User: What is the target?

Expert: It is a MerR family transcriptional regulator from Bacillales, possibly just one domain of it.

User: The binder is a nanobody. Which site does it cover, given these sequences?

Target: MKDVLTIGQLAKQANISPSAIRFYESIGIIPNPKRVNGQRRYTMETLDQLQFIQTAQSAGFNNKEIIMLLEGFDDEIIPSKRWNEMATAKCRELEEKKTKIDTMMNILSNGLQCTCSTWSECLSKVDSSGICN

Starting binder: QVQLQESGGGLVQPGGSLRLSCAASGRISSTSYWSWFRQAPGKEREFVAVASGLFGNTFYADSVQGRFTVSRDDAKNTVYLQMNSLKPEDTAVYYCAIESGLFSREPYEYWGQGTQVTVSA

The two are predicted to dock like this:
């Protein structure tokens, strides 16, 4: 049931190269695959792990942090203090980034509707909420 | 423990359609994988389709790609298999299965009882 994807199918659906998949296997960030009829077969869980890794990297997580996140949820024991501290700090960091992203989106959206003609003028007209004055 | 109940099987002519449902009794993590398998008489059980919970990925066996669509409704604890352009070789007992997903605290795997699909003229 679990082991339905070939490396080619996994790579295609995760939009990464087979060599990147093998690298992630080698550093232990994803599990080694089982063999079915001599072929490496991967799970949908591995596909989700790859997409989680890509999403976390885009959000500014490094591989050490990603490994810690993935390991903390596989443990039936309460997540370590280190895990909790890292997760709390990253949540705060992500909320701050989200606020900045929202501001930039508002600046761009209002700039598209704003009658300003220079970048300097647009920035002086847009307040901290991204509203053009 | 989770119990799975399939429904929607039956007799249909070639080219016809059926929609299978699989309802779970109990809480299922949104990260769980919902799969469909089938077994024809005298043959091994084979994979049909799977729906991923976390990122919404789906994957299909080559024999059903483009004809079958798997979907899930987490609010109803139900997975569906829409089967179109049915062929005689699609005749089988169809089984629903749920497997623990990424970030599950404990591994689990549940299977349904199966529902018969028969495609014949």

Expert: It covers the target's N-terminus, the helical stretch from Met44 to Phe52, and the region around Leu70 and Phe73. Numbering is sequential along each chain, with no antibody scheme. All structures and binding outcomes here are computed, not measured. Each design is compared with the parent, the best one so far, and mutations are always in the binder.

User: Does a design with Gly101 to Tyr, Ser104 to Arg and Pro107 to Lys hold the target more tightly?

Expert: Seemingly not; its predicted grip loosens. Of these CDR3 positions, only Ser104 even grazes the target in the parent, at Phe73. The design has no reliable pose, so contacts cannot explain the drop.

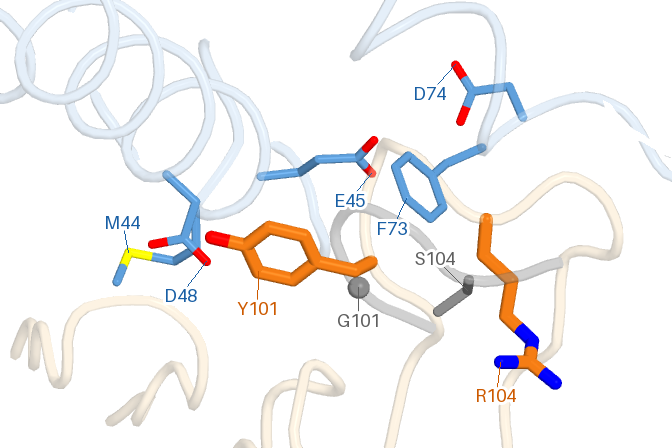
Ser104 to Arg and Gly101 to Tyr are overlaid on the parent's pose near target Glu45 and Phe73, with old side chains gray, new ones orange and target residues blue. Here and below, any dashes link polar atoms that lie close in one sampled model; the text counts only contacts that most of the models share.

User: Does it bind better with Tyr33 to Met, Phe55 to Asn and Phe103 to Ile?

Expert: No, it is predicted to bind far worse. In the parent, CDR1's Tyr33 lies against target Met44 and hydrogen-bonds to Glu45 and Asp48, while Phe55 and Phe103 flank target Phe52. Removing these rings together plausibly costs too much packing, though no dependable pose emerges to show it.

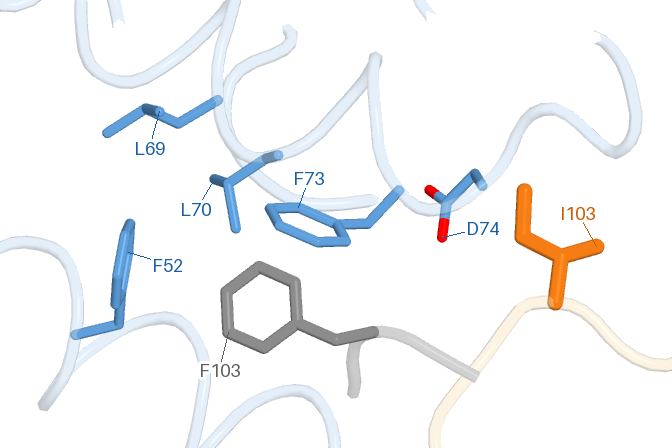
Phe103 to Ile is overlaid on the parent's pose beside target Phe52, Leu70 and Phe73.

User: Does Ser104 to Arg alone improve or worsen binding?

Expert: Neither; the prediction looks neutral. Where serine brushes target Phe73, arginine forms a salt bridge with Asp75, and the binder's Arg105 gains contacts with Gly72 and Phe73. These bring no clear benefit, so the parent stays.

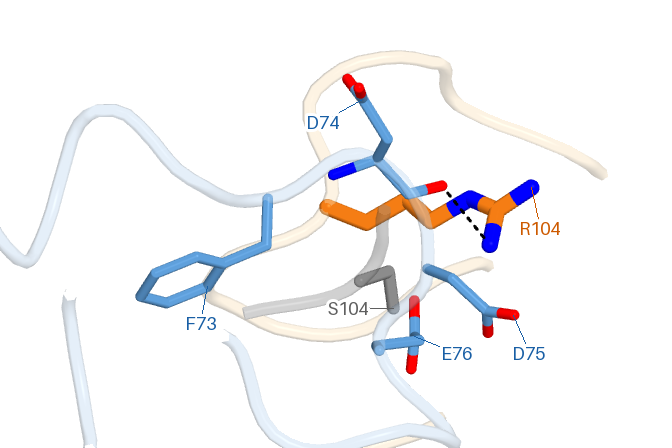
Ser104 to Arg is shown near target Phe73, Asp74 and Asp75, with the parent overlaid on the new pose.

User: Does Ser104 to Asn make it bind better?

Expert: No, predicted binding stays about the same. Asparagine makes no lasting contact, suggesting that serine's light touch on target Phe73 matters little.

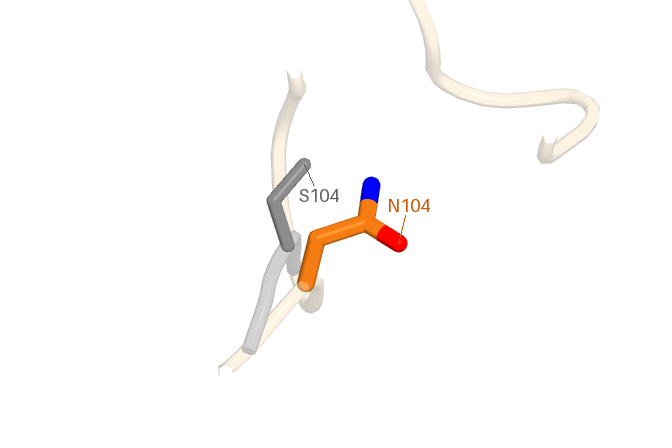
Ser104 to Asn is shown with no target residue close enough to draw.

User: How would Phe59 to Tyr change the interaction?

Expert: It would be expected to weaken it. Phe59 in CDR2 rests on target Val4, Leu5, Gln9 and Met44. The added hydroxyl may fit poorly on this largely nonpolar patch, but the design's pose is too uncertain to confirm that.

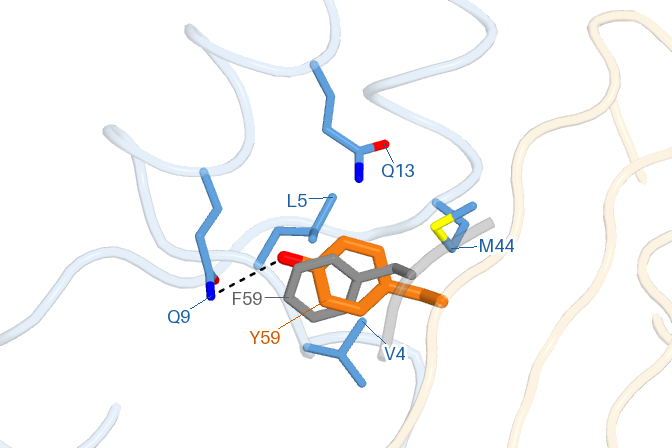
Phe59 to Tyr is shown beside target Val4, Leu5, Gln9 and Met44.

User: Do Ser35 to Gly, Ser52 to Lys and Glu109 to Lys tighten the hold?

Expert: Seemingly not; the modelled grip loosens greatly, with no trustworthy pose. Of these, only the binder's Ser52 has a steady contact in the parent, a hydrogen bond to target Asp48. Lysine may be too long there despite its complementary charge, although the other mutations could contribute.

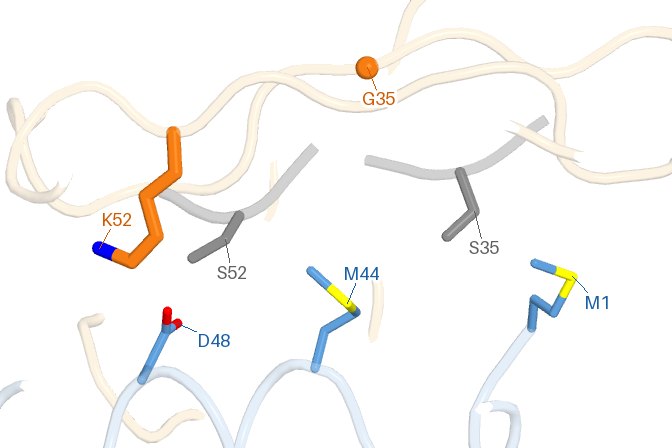
Ser52 to Lys and Ser35 to Gly are shown near target Met1, Met44 and Asp48.

User: Does it bind better with Phe55 to Ser, Glu99 to Tyr and Arg105 to Asn?

Expert: Yes, better in the prediction, and this design becomes the parent. Position 55 trades packing on target Asp48, Gln51 and Phe52 for a hydrogen bond to Asp48. Tyr99 still leans on target Lys2, whose salt bridge passes from the binder's Glu99 to its Glu109. Asn105 makes no steady contact, and Leu102 leaves target Leu70. The new hydrogen bond may help, but no mutation can be credited alone.

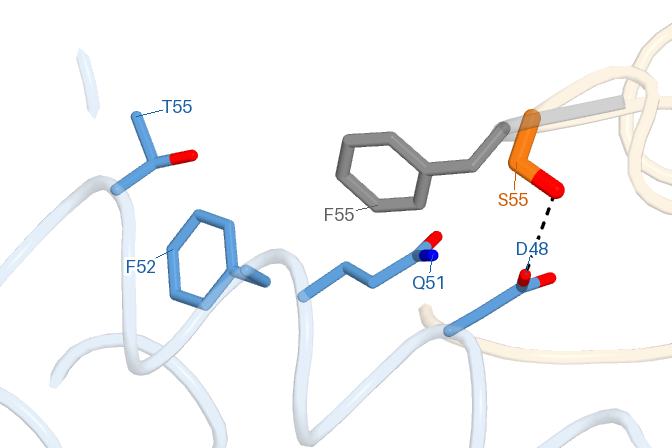
Phe55 to Ser is shown beside target Asp48, Gln51 and Phe52.

User: Does Pro107 to Lys on its own improve or worsen binding?

Expert: It improves predicted binding and is carried forward. Neither residue holds a steady contact, so the cause is unclear. Lysine might suit the target's nearby acidic loop, or removing proline might free CDR3.

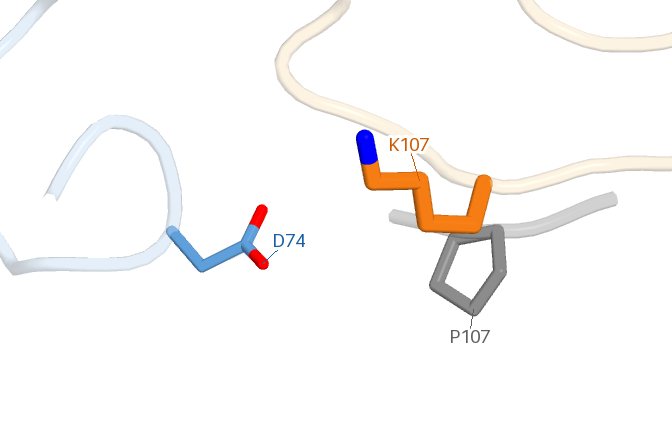
Pro107 to Lys is shown near target Asp74.

User: Does Glu106 to Tyr make it bind better?

Expert: No, computed binding stays about the same, and the parent is kept. Neither side chain engages the target, and a new contact between the binder's Trp111 and target Met1 seems to add little.

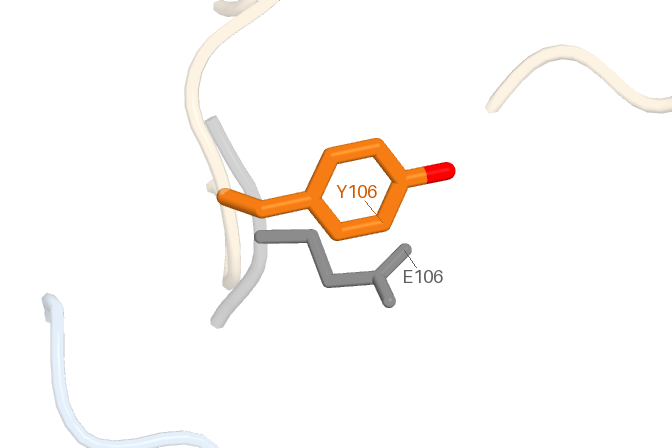
Glu106 to Tyr is shown with no target residue within drawing range.

User: How would Tyr33 to Phe, Phe59 to Tyr and Leu102 to Val change the interaction?

Expert: They would weaken it sharply, by prediction, leaving no credible pose. Phe33 lacks the hydroxyl that bonds to target Asp48, valine has less reach than the leucine lying on Glu45, Asp48 and Gln49, and Tyr59 is already unfavorable alone. Their shares cannot be separated.

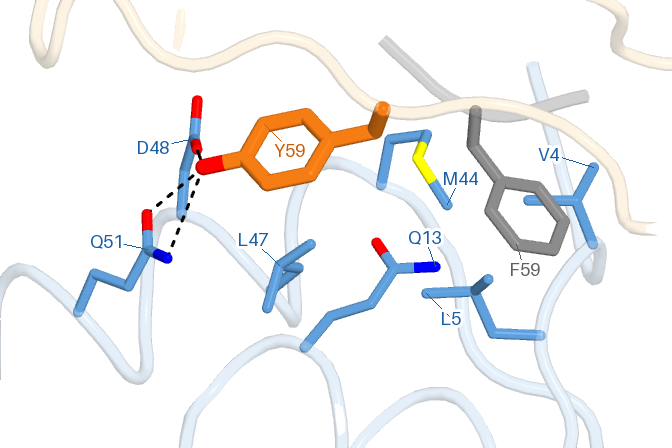
Phe59 to Tyr is shown among target Val4, Leu5, Met44 and Leu47.

User: Do Tyr33 to Ser, Ser55 to Gln and Lys107 to Val give a tighter grip?

Expert: Seemingly not; the predicted grip is much looser and the pose unresolved. The mutations alter Tyr33 and Ser55, both hydrogen-bonded to target Asp48, and remove the helpful lysine. Every design replacing Tyr33 so far fares badly, though always alongside other changes.

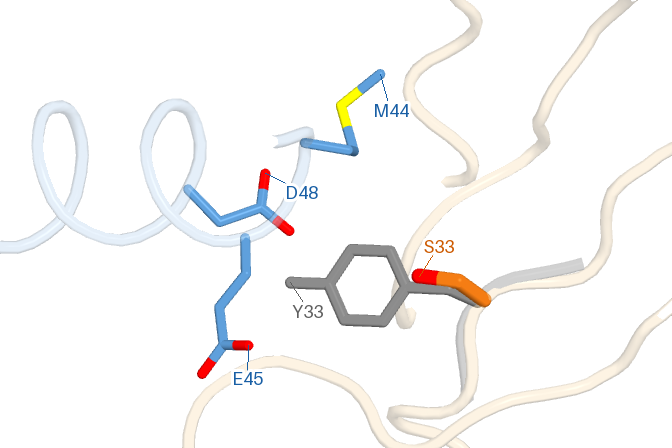
Tyr33 to Ser is overlaid on the parent's pose beside target Met44, Glu45 and Asp48.

User: Does it bind better with Phe59 to Val?

Expert: No, about the same in the prediction, so Phe59 stays. Valine keeps target Leu5 and Met44 but loses Val4 and Gln9, while the binder's Ser52 picks up Met44 and its Trp111 reaches Met1. Given the tyrosine result, nonpolar character may matter more here than a ring.

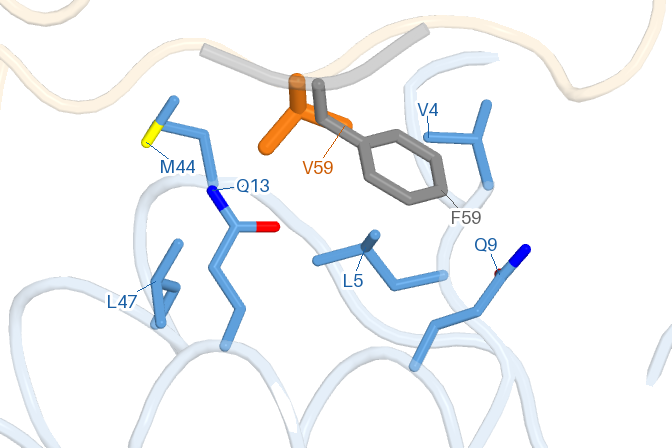
Phe59 to Val is shown beside target Val4, Leu5, Gln9 and Met44.

User: Do Leu54 to Phe, Ser104 to Arg and Asn105 to Arg improve or worsen binding?

Expert: They improve modelled binding, giving a new parent. Phe54 rests on target Asp48, which leucine only skims. Positions 104 and 105, previously unengaged, now make backbone-to-backbone hydrogen bonds with target Leu70 and Glu71 respectively. Both arginines form salt bridges with Glu71, and Arg105 also pairs with Asp74, despite the like charge of target Arg82 nearby.

Elsewhere, Tyr99 gains target Glu45, Leu102's backbone bonds to Gln49, Phe103 leaves Phe52 and Phe73 for Gly72, and Glu109 releases Lys2. Charge matching plausibly helps, but the same arginine pair is neutral in the starting background, so context seems to matter.

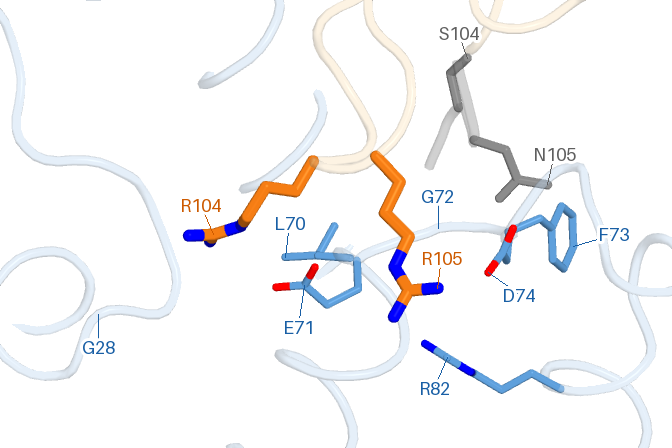
Asn105 to Arg and Ser104 to Arg are shown near target Leu70, Glu71, Asp74 and Arg82, with the parent overlaid on the new pose.

User: Do Ala97 to Glu, Gly101 to Tyr and Leu102 to Gly make it bind better?

Expert: No, it is predicted to bind much worse. Glu97 and Glu109 gain salt bridges with target Lys2, and Tyr101 settles on Glu45, but Gly102 gives up leucine's hold on Asp48 and Gln49. Tyr33's packing on Asp48, Phe103's on Gly72 and Arg104's backbone bond to Leu70 also vanish. The losses apparently outweigh the gains.

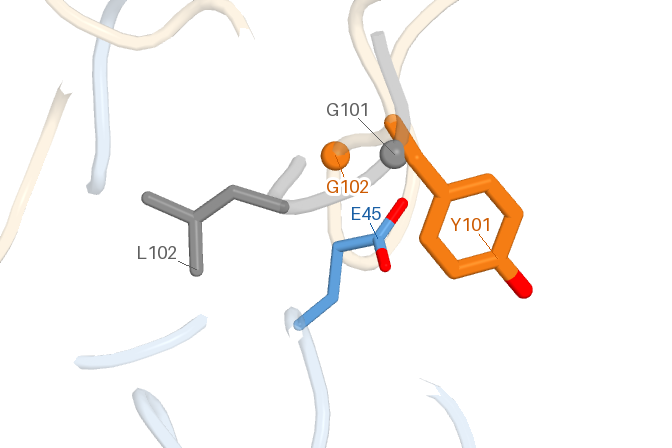
Leu102 to Gly and Gly101 to Tyr are shown near target Glu45, with the parent overlaid on the new pose.

User: How would Gly101 to Tyr, Leu102 to Gly and Glu106 to Tyr change the interaction?

Expert: They would be expected to weaken it, and the parent stands. The pose shifts: Tyr101 packs and hydrogen-bonds at target Glu45, while Gly102 and Tyr106 make no steady contact. Arg104 moves from target Leu70 and Glu71 to Asp74, and Phe103 loses Gly72. Leu102 may anchor CDR3, though its removal is never separated from adding Tyr101.

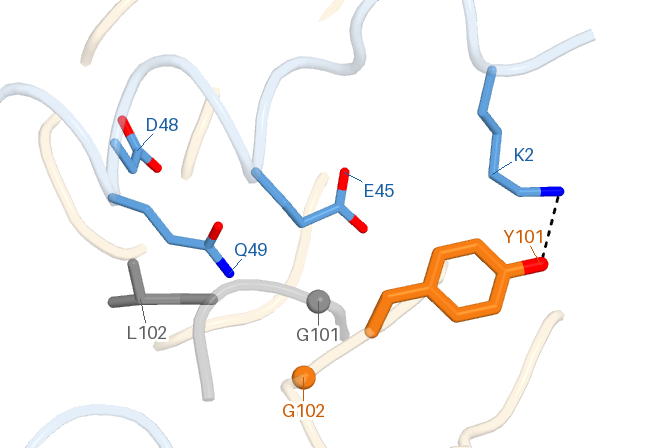
Gly101 to Tyr and Leu102 to Gly are shown near target Glu45, Asp48 and Gln49.

User: Which design is best overall?

Expert: The current parent, with a confidently modelled interface and far better predicted binding than the start. It carries Leu54 to Phe, Phe55 to Ser, Glu99 to Tyr, Ser104 to Arg and Pro107 to Lys, with Arg105 restored.

Final binder: QVQLQESGGGLVQPGGSLRLSCAASGRISSTSYWSWFRQAPGKEREFVAVASGFSGNTFYADSVQGRFTVSRDDAKNTVYLQMNSLKPEDTAVYYCAIYSGLFRREKYEYWGQGTQVTVSA

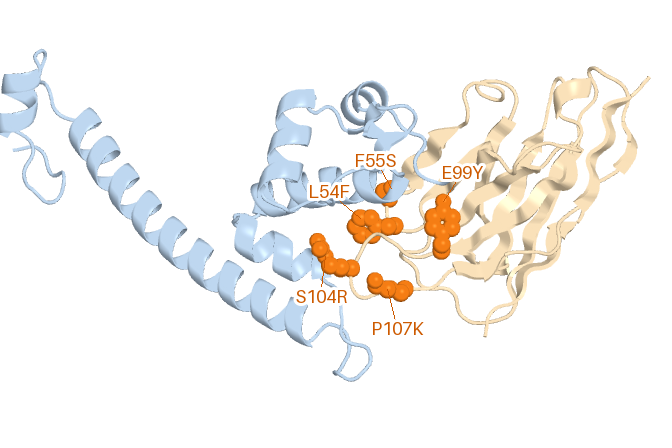
The whole final complex shows the target in pale blue and the binder in pale orange, with side chains that differ from the start as orange spheres.

User: What does this target want from a binder?

Expert: The predictions favor hydrogen-bond donors around target Asp48, supplied by the binder's Tyr33, Ser52, Ser55 and Asn57, with Phe54 packed alongside. They favor a nonpolar residue at 59 against target Leu5, and Tyr99 against Lys2 and Glu45. In CDR3, they favor Leu102 on the target helix, Phe103 by Leu70, arginines at 104 and 105 facing the acidic Glu71 and Asp74, and lysine at 107.

They disfavor tyrosine at 59. Less certainly, because these mutations only appear in combinations, they argue against replacing Tyr33 or Phe103, putting lysine at 52 or tyrosine at 101, and shrinking Leu102.